# Changing a minibinder against a Bacillota thioesterase domain-containing protein

The target is a thioesterase domain-containing protein from Bacillota, or possibly one domain of it.

Target sequence: MDKQRFINKVNTRCEYNKYNHIFATDIEPELAVVEAELRPESMNPLGMAHGGFVYSMCDIAAGVVIAQYADKFVTLSGNLHFMHPGKGKKLRCEARIIKRGRTVNVVDTCVFDDSGAVTAKGTFEIYIME

Starting minibinder, 79 residues: MTEEEEDEAVDLLDELQELALANGVSNSELLIGVDNLGEGRFKVQFVSMSKKHFTFVVENVTKEQAIEAAKQVIERVKQ

Predicted starting complex, target first:
Amino acid sequence: MDKQRFINKVNTRCEYNKYNHIFATDIEPELAVVEAELRPESMNPLGMAHGGFVYSMCDIAAGVVIAQYADKFVTLSGNLHFMHPGKGKKLRCEARIIKRGRTVNVVDTCVFDDSGAVTAKGTFEIYIME
Amino acid sequence: MTEEEEDEAVDLLDELQELALANGVSNSELLIGVDNLGEGRFKVQFVSMSKKHFTFVVENVTKEQAIEAAKQVIERVKQ
Repeated sequence: MDKQRFINKVNTRCEYNKYNHIFATDIEPELAVVEAELRPESMNPLGMAHGGFVYSMCDIAAGVVIAQYADKFVTLSGNLHFMHPGKGKKLRCEARIIKRGRTVNVVDTCVFDDSGAVTAKGTFEIYIME
Repeated sequence: MTEEEEDEAVDLLDELQELALANGVSNSELLIGVDNLGEGRFKVQFVSMSKKHFTFVVENVTKEQAIEAAKQVIERVKQ
């Protein structure tokens, strides 16, 4: 499948992603990039990116990189450590496959703000369903 | 959304993204979301992530109207 066609298909399928303005912008064999605008709806009461929004970006990005190899999968588990407050106008999440298995795949995620600072890091286990 | 409706939405998104790329506007500068409303009608969201941050939404438009809206958004992003 053409790279751009794959990205556009991913960005069309999920209402949750479209509702939150979370979009895939690039892929490579073991990498997916997801970007999102920081809107008032994405903020916590302190005016920083909501932790749940950042988690959603990471989970989505992990799903995108695995979607290149599987049609059906679910997140088995995920963790996220918040390093710095997410500030600025957008966040960028990079999801990298660190272990590819027949059933369970491990994906590292890293989130950057506009300054290039790492705002969050995590690991996701994605379960491939048959 | 049916598989055919999804394919139509992705086809339109492909066209809009190709138009943006042809005008020097990358995936990171303009995020585009397409919903197929059925009967040849779409909802299209444009989110500018470039130097100018804005959201522009057209609802209940034909494919031709969506393309025209994209042209206007692309010019705005490039300014």

The target's site combines a polar helical stretch from Gln4 to Lys18 with a strand-and-loop surface that includes His21, Phe23, Glu37, Lys89 and Lys90. All structures and binding outcomes here are computed, not measured in a laboratory.

Each step alters the working design, the best so far, and only changes that improve it are carried forward.

## Step 1: Val57Ile

Problem: Does the Val57Ile variant outperform the starting design at binding?

Solution: No, they are predicted to perform alike. On the binder's third strand, neither valine nor the larger isoleucine keeps contact with the target. Valine stays.

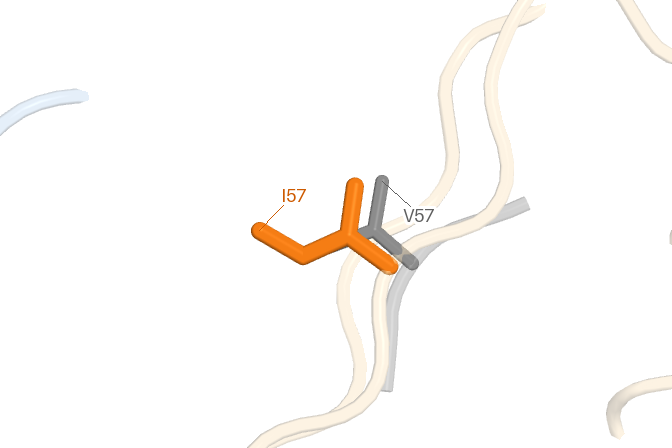
Val57Ile, with the old side chain gray and the new orange; target residues, blue when shown, are too distant here. Throughout, dashed lines are the polar contacts of just the one model drawn; only those that persist from model to model count as bonds in the text.

## Step 2: Asp35Ser

Problem: Does Asp35Ser make this a weaker binder?

Solution: No, it is predicted to be a stronger one. On the binder's first strand, Asp35 forms a salt bridge with target Lys18 but sits near the negative Glu15. Serine hydrogen-bonds to both, probably relieving charge repulsion. Ser35 is kept.

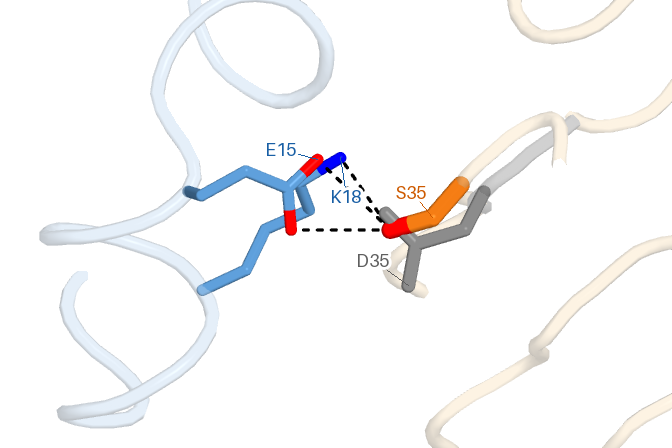
Asp35Ser beside target Glu15 and Lys18.

## Step 3: Val57Ile

Problem: With Ser35 in place, is Val57Ile worth making?

Solution: Not for binding; no difference is expected. Neither side chain settles against the target, so valine again remains.

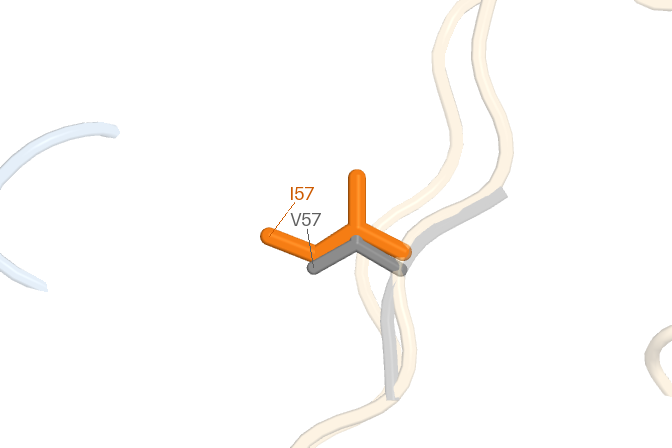
Val57Ile, with no target residue near enough to draw.

## Step 4: Met1Trp

Problem: Does Met1Trp leave the target bound more firmly than the working design does?

Solution: No, less firmly, by prediction. The binder's N-terminal methionine rests against target Thr12, whereas tryptophan packs against and hydrogen-bonds to Glu15. The new contacts apparently fail to compensate for the old fit.

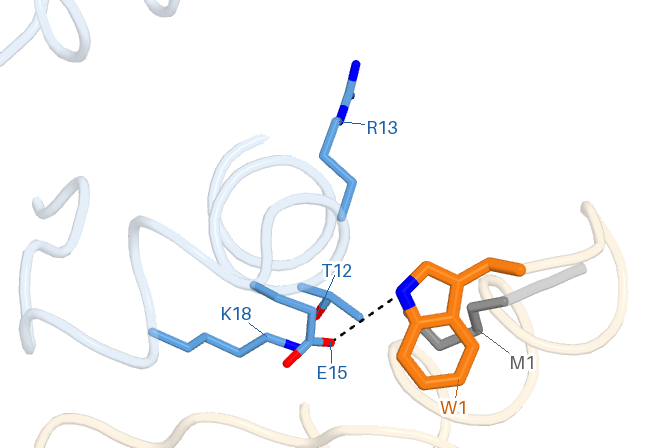
Met1Trp with target Thr12, Arg13, Glu15 and Lys18.

## Step 5: Gln17Asp + Met49Asn

Problem: Does Gln17Asp + Met49Asn outperform the working design?

Solution: No, predicted binding is far worse. In the binder's first helix, Gln17 hydrogen-bonds to target Gln4 and Asn8, but aspartate reaches only Asn8. In a binder loop, Met49Asn trades packing against target Glu37 and Lys90 for a hydrogen bond to Glu35. Either change, or both, could be responsible.

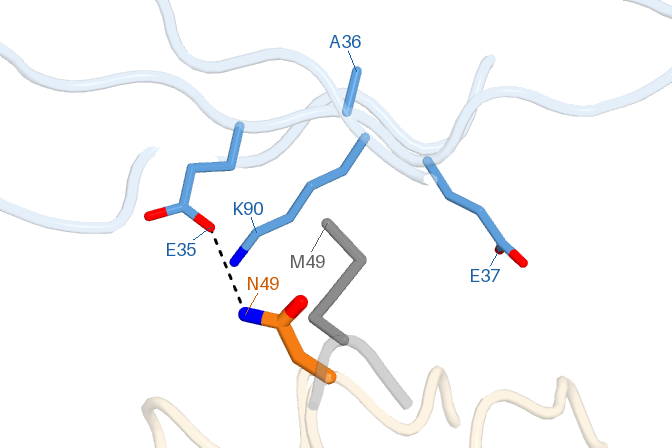
Met49Asn with target Glu35, Ala36, Glu37 and Lys90.

## Step 6: Leu13Tyr

Problem: Does Leu13Tyr weaken the binder?

Solution: Yes, it is predicted to be much weaker. Leu13, in the binder's first helix, lies against target Asn8. Tyrosine's ring may be too bulky there, but the variant cannot be placed reliably, so its contacts are unknown.

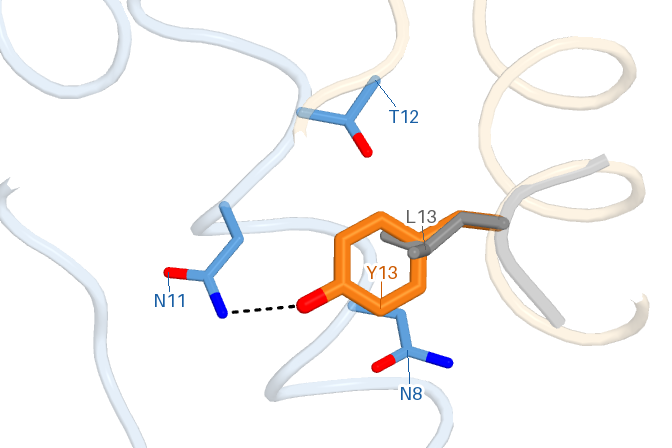
Leu13Tyr near target Asn8, Asn11 and Thr12.

## Step 7: Arg41Lys

Problem: Is Arg41Lys worthwhile?

Solution: Not for binding, which is expected to stay level. This position on the binder's second strand keeps its positive charge and has no lasting target contact either way. Arginine stays.

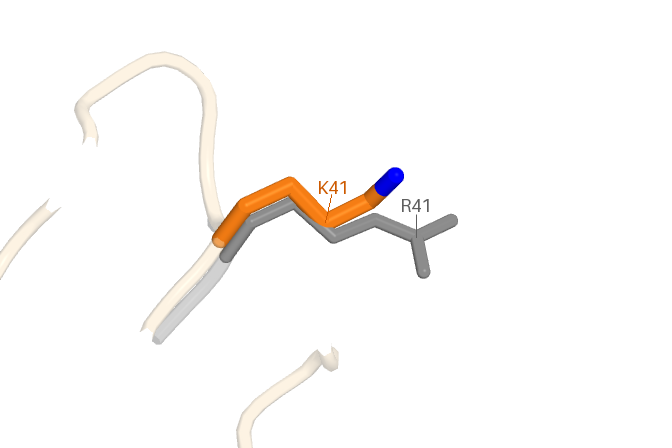
Arg41Lys, with no target residue close enough to show.

## Step 8: Gln17Asn

Problem: Is the target held more firmly after Gln17Asn?

Solution: No, the modelled hold is weaker. Shortening this binder helix residue by one carbon preserves its hydrogen bond to target Asn8 but loses the one to Gln4, as aspartate does. Glutamine's longer reach seems to suit the position.

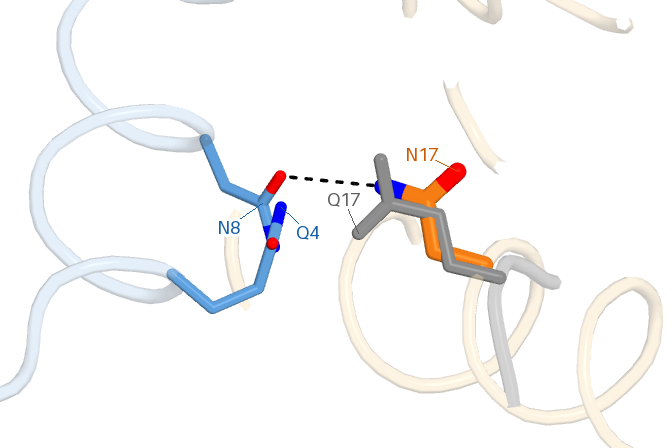
Gln17Asn beside target Gln4 and Asn8.

## Step 9: Ile32Arg

Problem: Does the Ile32Arg variant bind better than the working design?

Solution: No, it is predicted to underperform badly. Ile32, on the binder's first strand, only grazes target Phe23; arginine grazes Phe23 and Asn11. Elsewhere, binder Ser35 loses its hydrogen bond to target Glu15, and binder Thr55 leaves target His21. Binder Gln17 and Asn27 gain contacts with target Gln4 and Thr25, respectively. The long, charged side chain may shift the binder into a poorer fit.

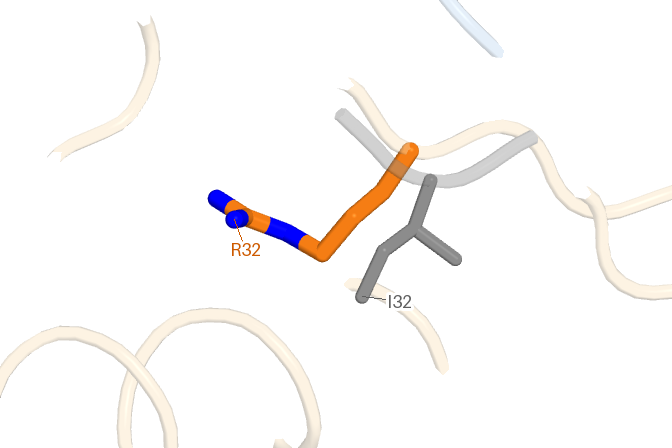
Ile32Arg, with no target residue within drawing range.

## Step 10: Asp11Leu

Problem: Does Asp11Leu make binding weaker?

Solution: Yes, the prediction is weaker binding. Asp11, in the binder's first helix, forms a salt bridge with target Arg5, while leucine finds no steady partner. Binder Glu6 also loses its salt bridge to target Arg13, and binder Val10 its packing against target Asn8. The charge pair plausibly helps seat the helix.

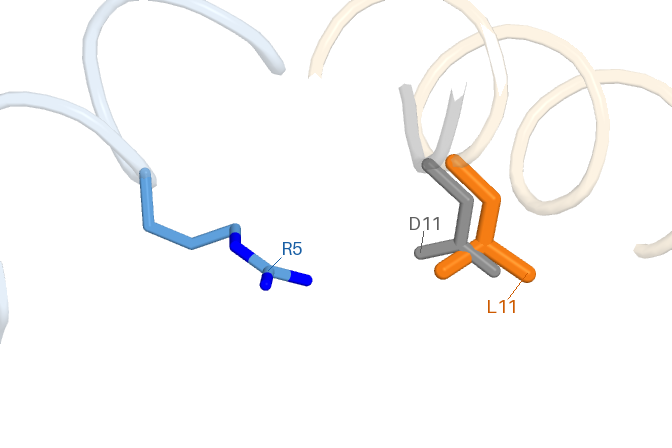
Asp11Leu with target Arg5.

## Step 11: His53Gln

Problem: Would His53Gln be worth adopting?

Solution: Not for binding; the computed result is about the same. Both side chains in this binder loop lean on target Lys89. Glutamine adds a hydrogen bond to that residue's backbone without evident benefit, so histidine stays.

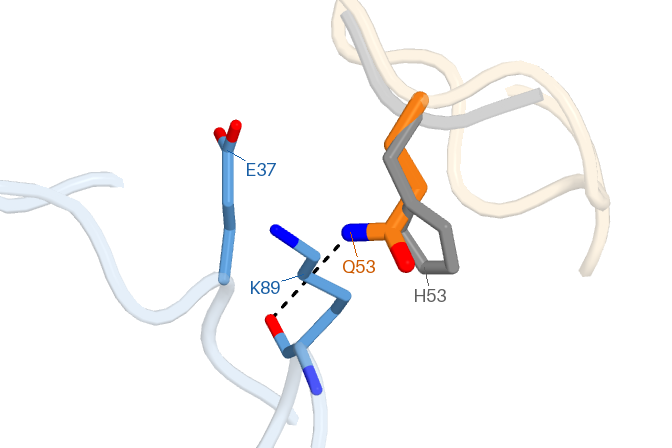
His53Gln near target Glu37 and Lys89.

## Step 12: Val47Ala

Problem: Does Val47Ala give a firmer grip on the target?

Solution: No, the predicted grip is far looser. Val47, on the binder's second strand, packs against target His21 and Glu37. Alanine scarcely reaches either, probably leaving a gap in the interface.

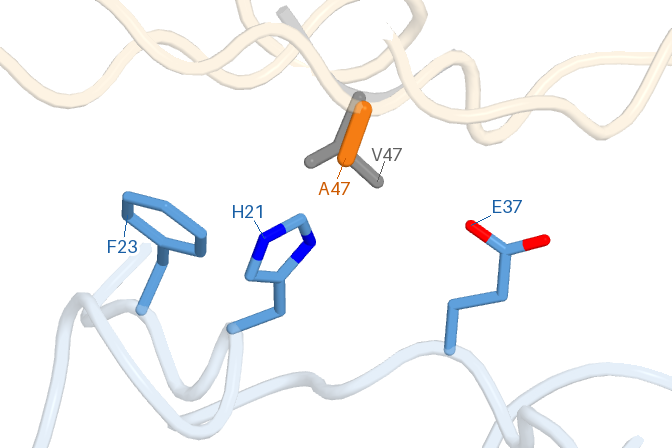
Val47Ala with target His21, Phe23 and Glu37.

## Step 13: Val47Met

Problem: Does the Val47Met variant outperform the working design?

Solution: No, it is predicted to underperform. Methionine keeps valine's contact with target His21 but meets Phe23 instead of Glu37. Taken with alanine, this suggests a space suited to a compact, branched side chain.

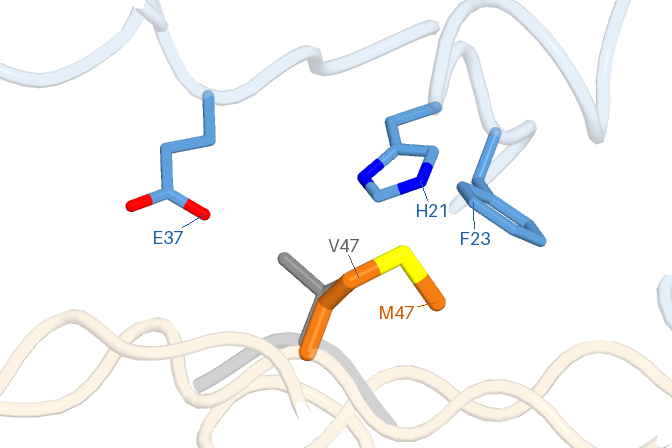
Val47Met with target His21, Phe23 and Glu37.

## Step 14: Gly33Val

Problem: Is the binder weaker with Gly33Val?

Solution: Yes, far weaker as modelled. Gly33, on the binder's first strand, lightly brushes target Lys18 and Phe23. The valine variant has no dependable bound structure, so crowding between strand and target is only a possible explanation.

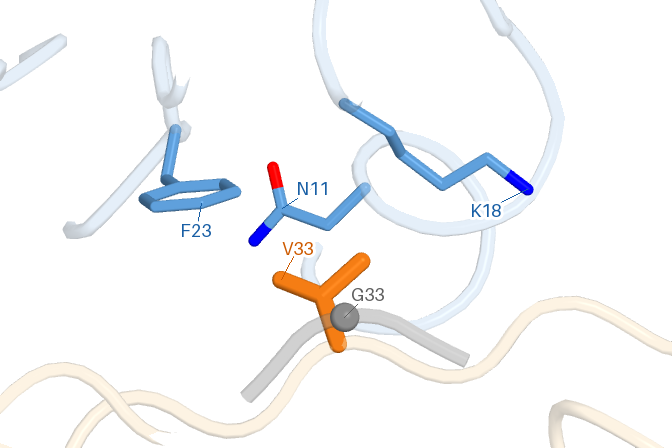
Gly33Val near target Asn11, Lys18 and Phe23.

## Step 15: Asp14Ser

Problem: Is Asp14Ser worth making?

Solution: Probably, yes; a gain in binding is predicted. Asp14, in the binder's first helix, forms a salt bridge with target Arg5 and a hydrogen bond with Asn8. Serine keeps only the hydrogen bond, and binder Gln17 loses its bond to target Gln4, which is therefore apparently dispensable. These losses do not explain the gain. Ser14 is kept alongside Ser35.

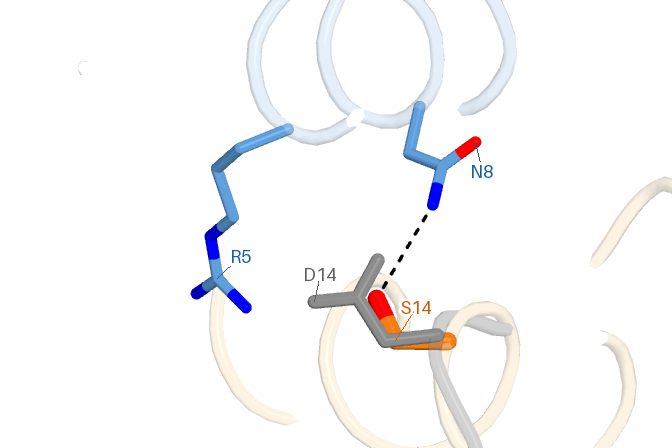
Asp14Ser beside target Arg5 and Asn8.

## Step 16: Gln45His + Val57Ile

Problem: Does Gln45His + Val57Ile leave the target bound more firmly?

Solution: Yes, firmer binding is predicted, and both changes are kept. On the binder's second strand, Gln45 packs against target Lys18 and hydrogen-bonds to its backbone and to His21. Histidine gives up the backbone bond, retains the rest and adds packing against His21. Binder Ile57 just reaches target His21, where valine has no steady contact, and binder Val47 gains packing against target Glu37 in this comparison. Val57Ile alone is neutral in earlier steps, hinting at a role for histidine, but the two may act together.

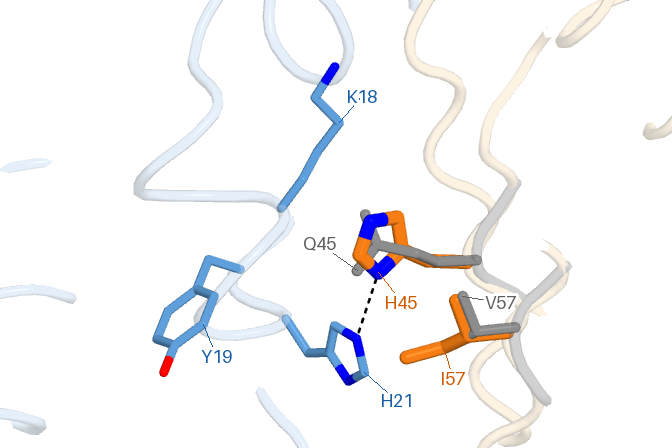
Gln45His + Val57Ile with target Lys18, Tyr19 and His21.

## Asp14Ser + Asp35Ser + Gln45His + Val57Ile

The best design carries these four changes. It is predicted to bind far better than the starting design, and its interface is modelled with confidence.

Final sequence: MTEEEEDEAVDLLSELQELALANGVSNSELLIGVSNLGEGRFKVHFVSMSKKHFTFIVENVTKEQAIEAAKQVIERVKQ

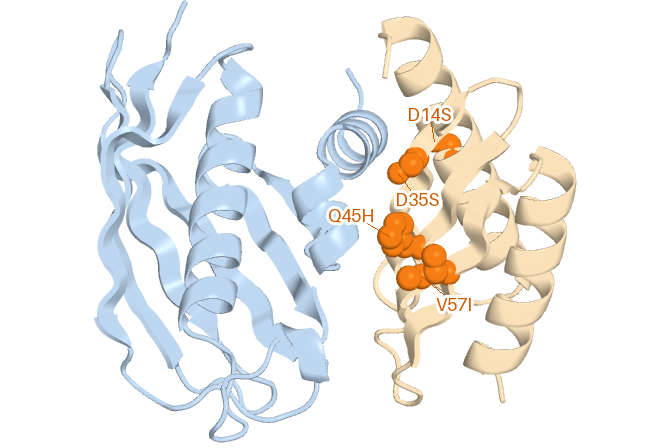
The final complex, with the target pale blue, the binder pale orange and the changed side chains as orange spheres.

## What this target wants

Along the binder's first helix, the predictions favor acidic Glu6 and Asp11 opposite target Arg13 and Arg5. Around target Asn8, they favor aliphatic Val10 and Leu13 for packing, with small Ser14 and longer Gln17 for hydrogen bonds. Binder Glu6 and Val10 are never varied, so their roles rest on contacts alone.

On the binder's strands, they favor neutral, polar Ser35 between target Glu15 and Lys18, glycine at 33, isoleucine at 32, and compact Val47 against target His21, Phe23 and Glu37. Binder His45, accompanied by Ile57, suits target His21.

They argue against enlarging binder positions 1, 13 or 33, placing arginine at 32 or leucine at 11, shortening Gln17 (alone or together with Met49Asn), and making Val47 either smaller or longer.